# Shaping an antibody Fv against ModE

The target is ModE, a DNA-binding transcriptional regulator from Bacillota, and the sequence here may be just one domain of it. All structures and outcomes below come from prediction rather than measurement, so real binding could differ.

Target sequence: MKSYLPKRFDFRVRVFMEEPDFGKGVAQLLSLTREKGSLSAAYKSMGMAASKAWKILNRAEADLGVKLVERKSGGKQGGGSHLTPEGEDILNRYENFQKEVAEAVKRSFIKNFGNSGES

Starting Fv: VH: EVQLVQSGAEVKKPGASVKVSCKASGYDIDFDYHHWVRQAPGQGLEWIGYIRLFYGITTYRRKFQGRVTMTADTSTSTVYMELSSLRSEDTAVYYCARSDYGYNSRRRFDYWGQGTLVTVSS VL: DVQVTQSPSSLSASVGDRVTITCRSSQSLLYSNGKNYLSWYLHKPGKAPQLLIYEASSRASGVPDRFSGSGSGTDFTLTISSLQPEDFATYYCQQGYITPRTFGQGTKVEIK

Backbone model:
Amino acid sequence: MKSYLPKRFDFRVRVFMEEPDFGKGVAQLLSLTREKGSLSAAYKSMGMAASKAWKILNRAEADLGVKLVERKSGGKQGGGSHLTPEGEDILNRYENFQKEVAEAVKRSFIKNFGNSGES
Amino acid sequence: EVQLVQSGAEVKKPGASVKVSCKASGYDIDFDYHHWVRQAPGQGLEWIGYIRLFYGITTYRRKFQGRVTMTADTSTSTVYMELSSLRSEDTAVYYCARSDYGYNSRRRFDYWGQGTLVTVSS
Amino acid sequence: DVQVTQSPSSLSASVGDRVTITCRSSQSLLYSNGKNYLSWYLHKPGKAPQLLIYEASSRASGVPDRFSGSGSGTDFTLTISSLQPEDFATYYCQQGYITPRTFGQGTKVEIK
């Protein structure tokens, strides 16, 4: 019986210039902003206070030296939010990186905690 | 090969709930978008919402907000949609559908389940 | 929300006919990266919808050459150059620009 072997793992990835301010939380906020067209709708759907949302966004922007979100000019809806080209780029790179790391971590987990060699 | 296989047809009374399953194979469900789309008799396709496990998020169309819940179980590679307070106008075929998480791919539905007929009648 | 509207709602055609279906969006689907996020699906009763065209003009894997898409901004067209027996179905356009994802009301292509 191998009942003591772990069945799952978890890990965390952050990307940064100087301070580790871009991680899963910022990525989630950007992903929702892109989908909803509104930063406000995004952080509300996360159950996140506006002040926290702006704080984590501003910290990531300051570290990376670029804006990640910009206001959409007014229109029938009175404006909204979109990712900047830089925000789109870093989010896509972060998600690809995370997927590749997750695959590598999964392989390592199976090798070190699994009963490899049996089907 | 990517496959989505849904649970069987359901008959419900008004006011009840229904939970439809969608078992995915051939990929890891963690990163992709899993959508639900329905088609009422004689009507077109209507998007309900999606779940994305990587971020632990759900997004629902406003008309379903408060009545729909989407969940998943990664150990069985299965996503679920539960619709409560059923009405006769909820009679429809319910499809699960996938969008790959990629920058362009997330904007279309590349794989679909076979559909699940839910009939709501008194 | 972004609405997409198809024309016609239905049409009758014979095998070998050229068919065109239009889709009009309530706002531009041209994203800042130069892509139009408009997709086309084929749907038969009792079957899952099938992706035919994405990004306005790109054919999905395994889709025959007789299917083509065109258009930009708010106006899009699906063309079937020579109808085959398996092409009698309902066709839907779908915008992928923003959530909620929305579909056209469908165009039923029937055998004459």

Numbering runs sequentially along each chain, without an antibody numbering scheme. Binder residues are labelled VH or VL.

The starting Fv sits on a largely helical face of ModE. In CDR-H2, VH Tyr55 lies between target Lys24, Ala27, Gln28, Ser31 and Glu95, with VH Phe54 and VH Ile57 nearby. VH Arg52 hydrogen bonds to target Ser31 and forms a salt bridge with Glu95. VH Phe31 and VH Tyr101 cover the target's stretch from Glu95 to Lys99, while VH Tyr103 and VL Tyr31 meet its Glu88. Target Glu35 is held by VL Thr99 and by salt bridges from VH Arg106 and VL Arg101.

## Trial 1

The first mutations are VH Phe54 to Leu and VL Thr99 to Tyr. The phenylalanine rests on target Lys24 and Gln98, and the threonine hydrogen bonds to the backbone of target Glu35.

The result is a large predicted loss, and the starting design remains the parent sequence. The variant cannot be placed reliably on ModE. A tyrosine may be too bulky for so close an approach to the backbone, but either mutation could be responsible.

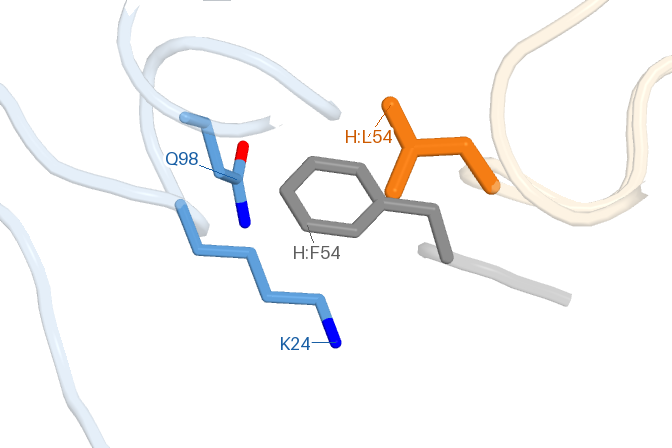
VH Phe54 to Leu beside target Lys24 and Gln98, with the old side chain gray, the new one orange and target residues blue. Only one of the repeated predictions is pictured each time, with dashes for its possible hydrogen bonds; the text follows the consensus of the predictions, so the two can differ.

## Trial 2

VH Tyr55 to Ala is paired with VH Tyr101 to Phe. The first tyrosine spans the target from Lys24 to Ser31 and hydrogen bonds to Glu95. The second lies against target Glu95 and Lys99 and hydrogen bonds to Asn96.

The calculation strongly disfavors the pair, and no dependable binding mode emerges. Alanine removes a whole ring where phenylalanine removes only a hydroxyl, so VH position 55 is the likelier cause.

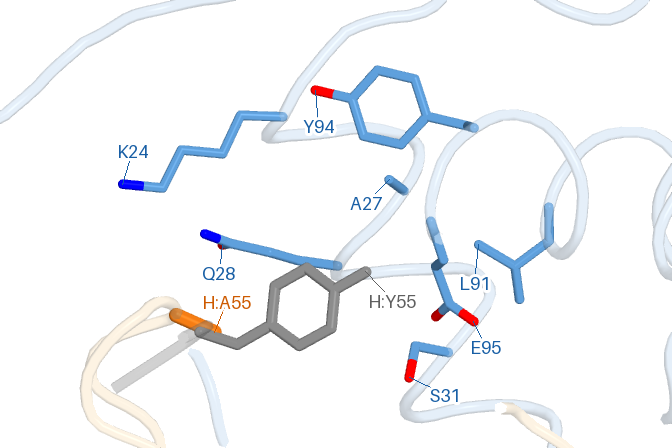
VH Tyr55 to Ala among target Lys24, Ala27, Gln28, Ser31 and Glu95.

## Trial 3

Next come VH Phe54 to Asn and VH Arg106 to Ala. The ring covers target Lys24 and Gln98, while the arginine pairs with target Glu35 but also presses against the like-charged Arg34.

The prediction is essentially unchanged, and neither mutation is kept. VH Asn54 retains the backbone hydrogen bond to target Lys24, and VH Ala106 only grazes Glu35. VH Arg107 moves up against target Arg34, so one repulsion may simply replace another.

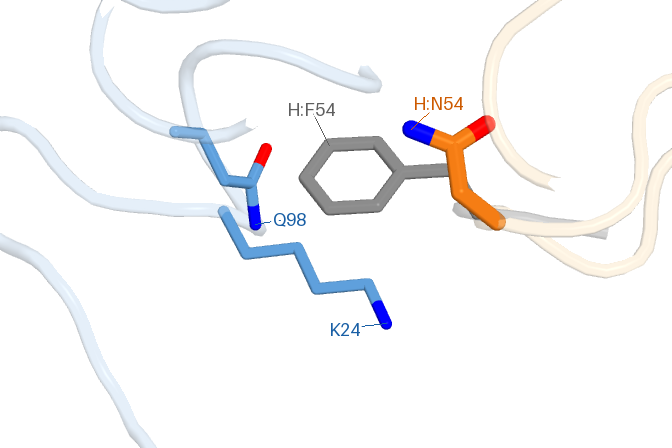
VH Phe54 to Asn with target Lys24 and Gln98.

## Trial 4

This trial combines VH Ile57 to Leu with VH Tyr101 to Lys. The isoleucine touches target Gln28 and Leu32, and the tyrosine meets target Glu95, Asn96 and Lys99.

A large predicted loss follows, with the Fv's position left uncertain. Lysine gives up a flat ring and could put positive charge beside target Lys99, although the different branching of leucine may also matter.

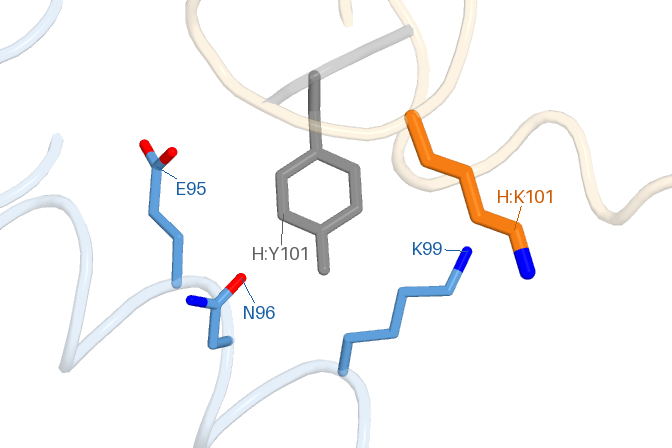
VH Tyr101 to Lys, laid onto the parent's pose, near target Glu95, Asn96 and Lys99.

## Trial 5

VH Asp28 to Thr changes a CDR-H1 residue that only brushes target Lys106.

The calculation is indifferent, so the aspartate stays. Threonine makes no lasting contact with ModE, which suggests that a charge at this edge contributes little in the starting design.

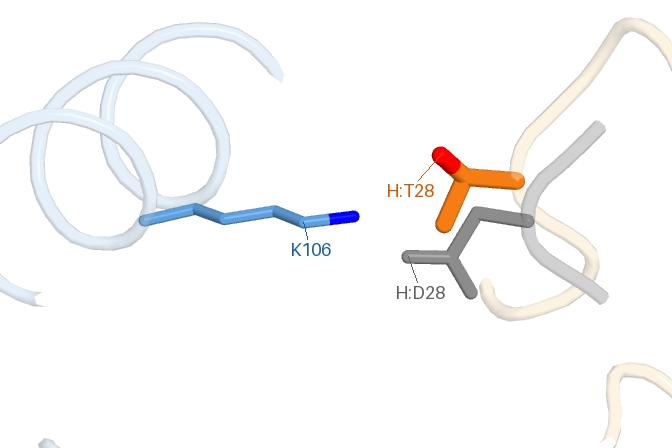
VH Asp28 to Thr near target Lys106.

## Trial 6

VH Tyr55 to Asn is tried alone. The tyrosine links the target helix carrying Ala27 and Gln28 to the one carrying Glu95.

This mutation is heavily disfavored by the calculation, and the complex has no trustworthy arrangement. Asparagine can hydrogen bond, but is probably too short to reach across both helices.

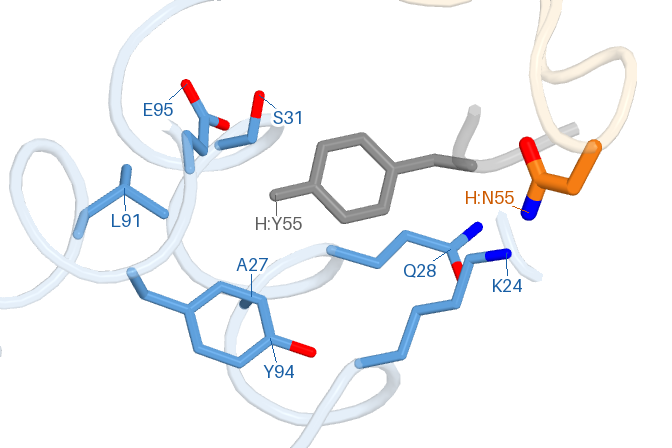
VH Tyr55 to Asn, laid onto the parent's pose, among target Lys24, Gln28, Ser31 and Glu95.

## Trial 7

VH Tyr55 to His puts a smaller, polar ring in place of the one that lies along target Lys24 to Ser31 and bonds to Glu95.

Again the predicted loss is large, and the placement is too uncertain to read contacts from. Aromatic character alone seems insufficient, and the tyrosine's size and reach probably both count.

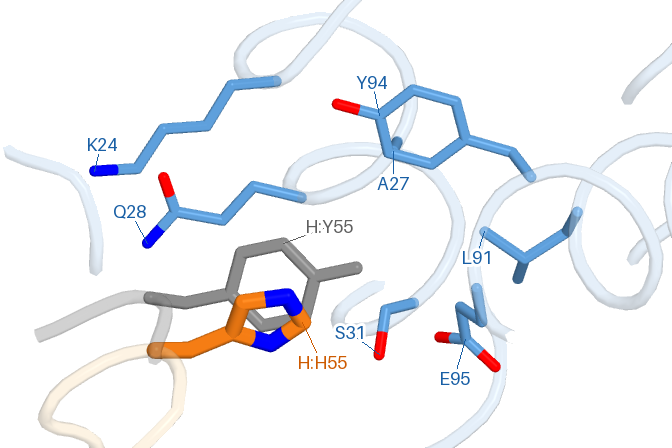
VH Tyr55 to His with target Lys24, Ala27, Gln28, Ser31 and Glu95.

## Trial 8

VH Ile57 to Val trims the side chain touching target Gln28 and Leu32. Alongside it, VH Tyr101 to Phe removes the hydroxyl from a residue that hydrogen bonds to target Asn96.

Together they give a predicted gain, and the variant becomes the parent sequence. Valine keeps the same partners, while phenylalanine lies against target Glu95, Asn96 and Lys99. The ring appears to matter more than the hydrogen bond, perhaps because it covers the aliphatic stems of these polar residues. The credit cannot be divided, but tolerance of VH Phe101 points further toward the alanine as the problem in trial 2.

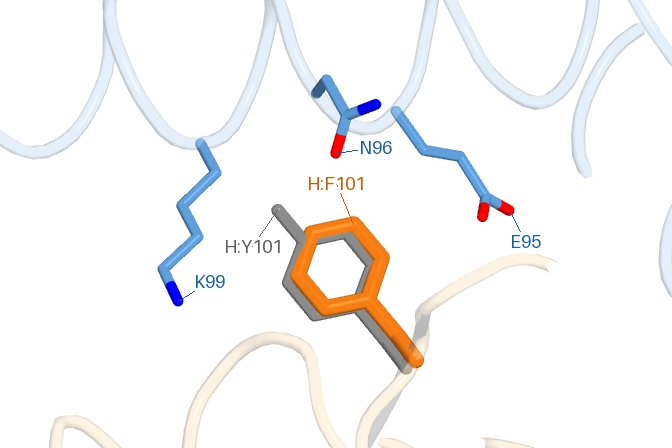
VH Tyr101 to Phe against target Glu95, Asn96 and Lys99.

## Trial 9

In CDR-H3, VH Tyr103 to Pro replaces a ring resting on target Glu88 and Asn92.

The calculation favors this mutation, and it is carried forward. Proline keeps only the contact with target Asn92. Elsewhere, VH Tyr33 gains a hydrogen bond to target Glu35 as VL Thr99 loses one. Proline may influence the loop's shape, but the contacts offer no clear explanation.

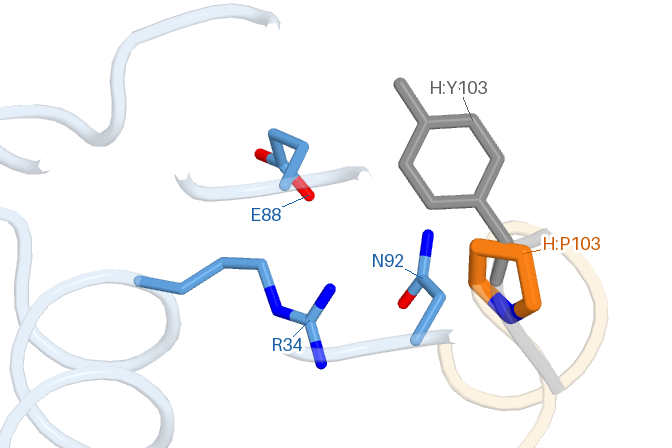
VH Tyr103 to Pro near target Arg34, Glu88 and Asn92.

## Trial 10

Further along the loop come VH Ser105 to Gly and VH Arg106 to Gly. The serine has no regular partner on ModE. In this parent the arginine leans on target Arg34, without its earlier salt bridge to Glu35.

The outcome is a predicted gain, and both glycines enter the parent sequence. VH Gly105 skims target Arg34 and Glu35, and VH Gly106 has no steady partner. New packing appears between VH Tyr50 and target Glu35, and between VL Tyr31 and target His82. A more pliable loop may let the Fv settle differently. Charge relief is a less convincing explanation, because VH Arg107 now lies against target Arg34.

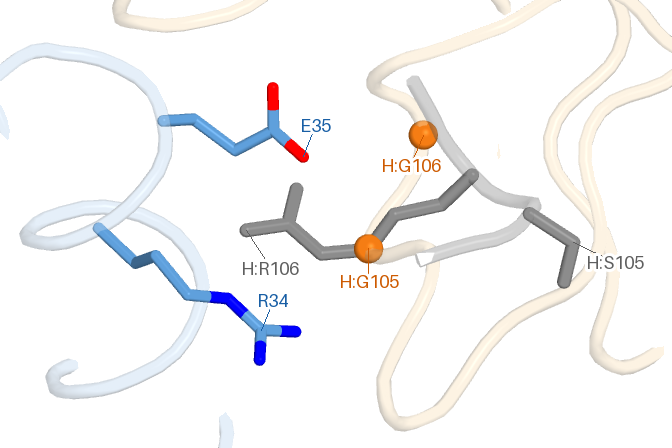
VH Ser105 to Gly and VH Arg106 to Gly beside target Arg34 and Glu35.

## Trial 11

VH Tyr55 to Met is combined with VL Tyr31 to Phe. The VH tyrosine still bonds to target Glu95, while the VL tyrosine lies on target His82 and bonds to the backbone of Leu83.

The pair is strongly disfavored by the calculation, leaving no reliable docking. Neither new side chain can donate a hydrogen bond, which may explain the loss, though their shares are unknown.

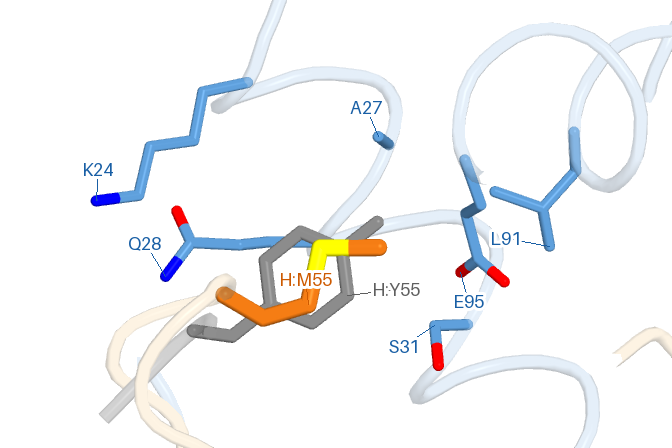
VH Tyr55 to Met among target Lys24, Ala27, Gln28, Ser31 and Glu95.

## Trial 12

VH Phe101 to Pro and VH Gly102 to Phe shift the ring one place along CDR-H3. The existing phenylalanine covers target Glu95, Asn96 and Lys99, and the glycine lightly touches target Arg34, Asn92 and Glu95.

This brings a predicted loss, so the parent sequence stands. Proline makes only glancing contact, and the relocated ring meets just target Asn96. VL contacts with target His82 and Glu88 also disappear. A new salt bridge from VH Arg107 to target Glu88 apparently does not compensate.

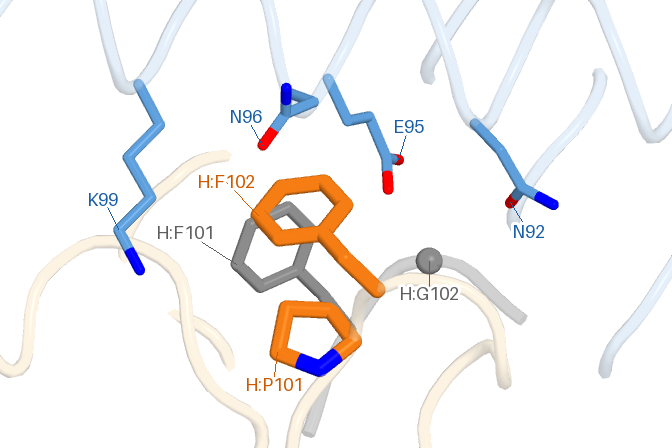
VH Phe101 to Pro and VH Gly102 to Phe with target Asn92, Glu95, Asn96 and Lys99.

## Trial 13

VH Pro103 to Tyr restores the original residue, now in the glycine-rich loop, where the proline scarcely reaches target Asn92.

Neither a gain nor a loss is predicted, and proline is retained. Tyrosine recovers its packing on target Glu88 and Asn92 to no evident benefit. The earlier advantage of proline seems to have depended on the surrounding loop.

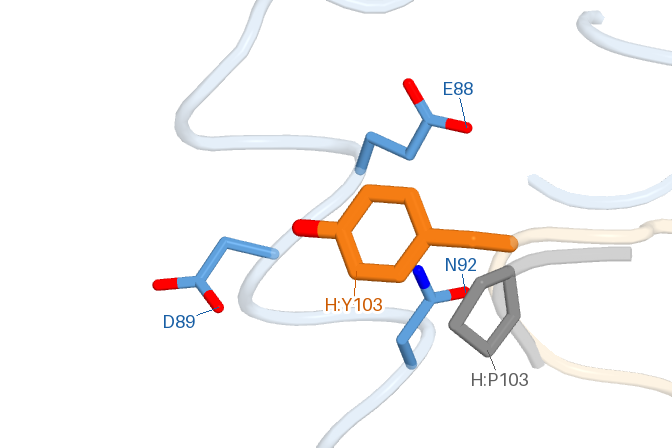
VH Pro103 to Tyr near target Glu88, Asp89 and Asn92.

## Trial 14

VH Tyr33 to Asn shortens a CDR-H1 residue that hydrogen bonds to target Ser31 and Glu35 and also rests against the latter.

The predicted loss is large. Asparagine has no stable contact with ModE, and the effect spreads to CDR-H2: VH Arg52 loses its salt bridge to target Glu95, VH Tyr55 its packing there, and VH Val57 its contact with target Leu32. The long tyrosine side chain probably helps seat that neighboring loop.

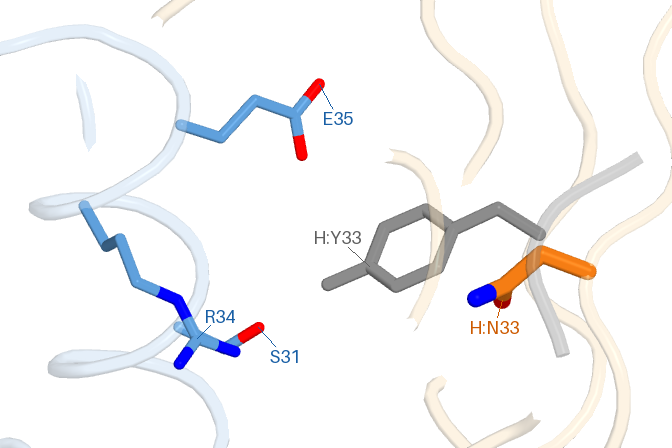
VH Tyr33 to Asn with target Ser31, Arg34 and Glu35.

## Trial 15

Here VH Tyr55 to Phe accompanies VH Phe101 to Trp. Both existing rings touch target Glu95, the tyrosine also hydrogen bonding to it and the phenylalanine extending over Asn96 and Lys99.

The calculation disfavors this variant by a wide margin. VH Phe55 still lies along target Lys24 to Ser31 but loses Glu95, and VH Trp101 loses target Asn96. This suggests that the tyrosine hydroxyl ties the site together, although tryptophan could share the blame.

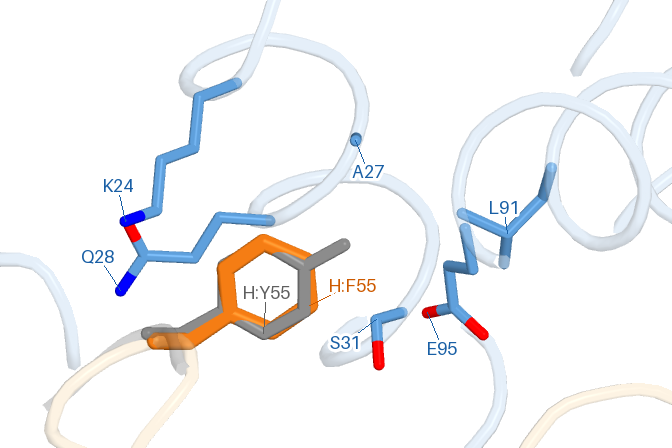
VH Tyr55 to Phe among target Lys24, Ala27, Gln28, Ser31 and Glu95.

## Trial 16

The mutations are VH Phe31 to Tyr and VH Tyr55 to Met. The phenylalanine sits on target Gln98 and Lys99, and the tyrosine bridges from the target's Lys24 helix to Glu95.

A large predicted loss results. VH Tyr31 keeps only target Lys99, while VH Met55 holds Ala27 and Gln28 but misses Lys24, Ser31 and Glu95. A flexible thioether seems a poor substitute for the phenol, though methionine is never tested alone.

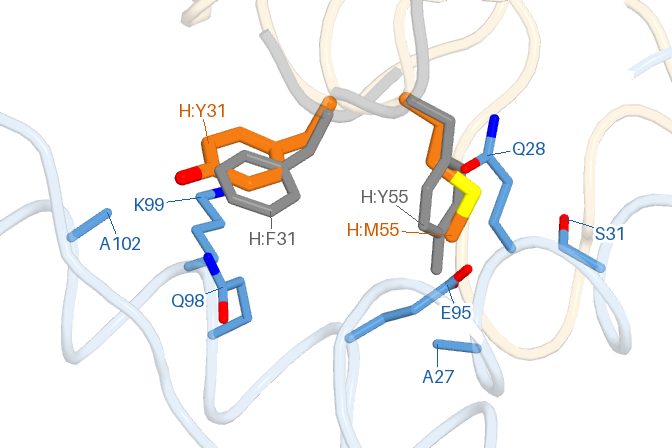
VH Phe31 to Tyr and VH Tyr55 to Met with target Ala27, Gln28, Glu95, Gln98 and Lys99.

## Trial 17

VH Tyr55 to Trp enlarges the ring that bonds to target Glu95, and VL Tyr31 to Gly removes the side chain meeting target His82 and Leu83.

The combination is sharply disfavored by the calculation. Tryptophan keeps most of the packing but not the hydrogen bond to target Glu95. The glycine has no lasting contact, and VL Ser32, Asn33 and Tyr97 lose interactions with target His82 or Glu88. Damage at both sites plausibly contributes.

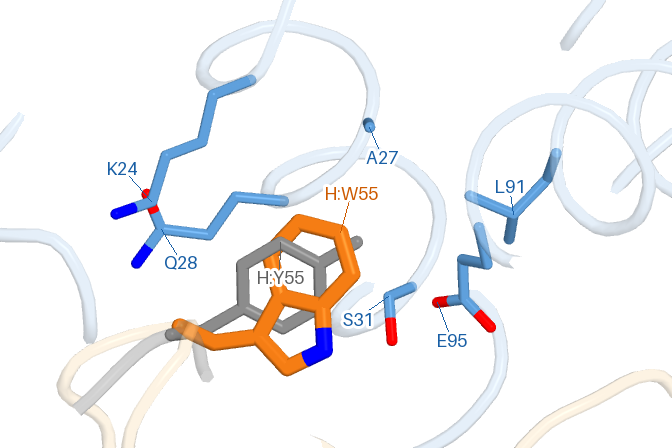
VH Tyr55 to Trp among target Lys24, Ala27, Gln28, Ser31 and Glu95.

## What ModE wants from a binder

The best design is the one from trial 10, a large predicted gain over the start with a confidently modelled interface. All its mutations are in VH: Ile57 to Val, Tyr101 to Phe, Tyr103 to Pro, Ser105 to Gly and Arg106 to Gly.

Final Fv: VH: EVQLVQSGAEVKKPGASVKVSCKASGYDIDFDYHHWVRQAPGQGLEWIGYIRLFYGVTTYRRKFQGRVTMTADTSTSTVYMELSSLRSEDTAVYYCARSDFGPNGGRRFDYWGQGTLVTVSS VL: DVQVTQSPSSLSASVGDRVTITCRSSQSLLYSNGKNYLSWYLHKPGKAPQLLIYEASSRASGVPDRFSGSGSGTDFTLTISSLQPEDFATYYCQQGYITPRTFGQGTKVEIK

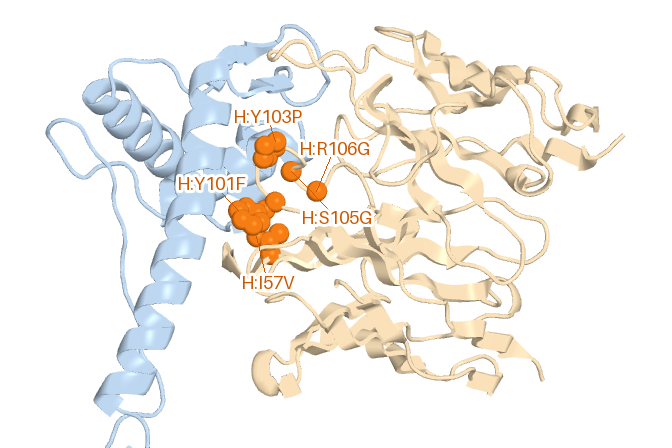
The final complex, with ModE pale blue, the Fv pale orange and side chains that differ from the start as orange spheres.

Above all, the predictions favor tyrosines that both pack and hydrogen bond on this polar surface. VH Tyr55 joins the helix bearing target Lys24 to Ser31 with Glu95, and VH Tyr33 links target Ser31 and Glu35. Single mutations at either position give large predicted losses. VH Arg52 adds a complementary charge at target Glu95, though it is never varied.

Around that core, the favored design has a flat hydrophobic ring at VH 101 over target Glu95 to Lys99, phenylalanine at VH 31, and a small branched residue at VH 57 against target Leu32. Glycines at VH 105 and 106 are favored as a pair, after which VH 103 accepts proline or tyrosine. VL Tyr31 and VL Thr99 hydrogen bond to the target backbone at Leu83 and Glu35 respectively, and look worth keeping, although they are changed only alongside other mutations.

The predictions argue against replacing VH Tyr55, even with another aromatic residue, and against shortening VH Tyr33. On the weaker evidence of paired mutations, they also argue against trading the ring at VH 101 for lysine or proline.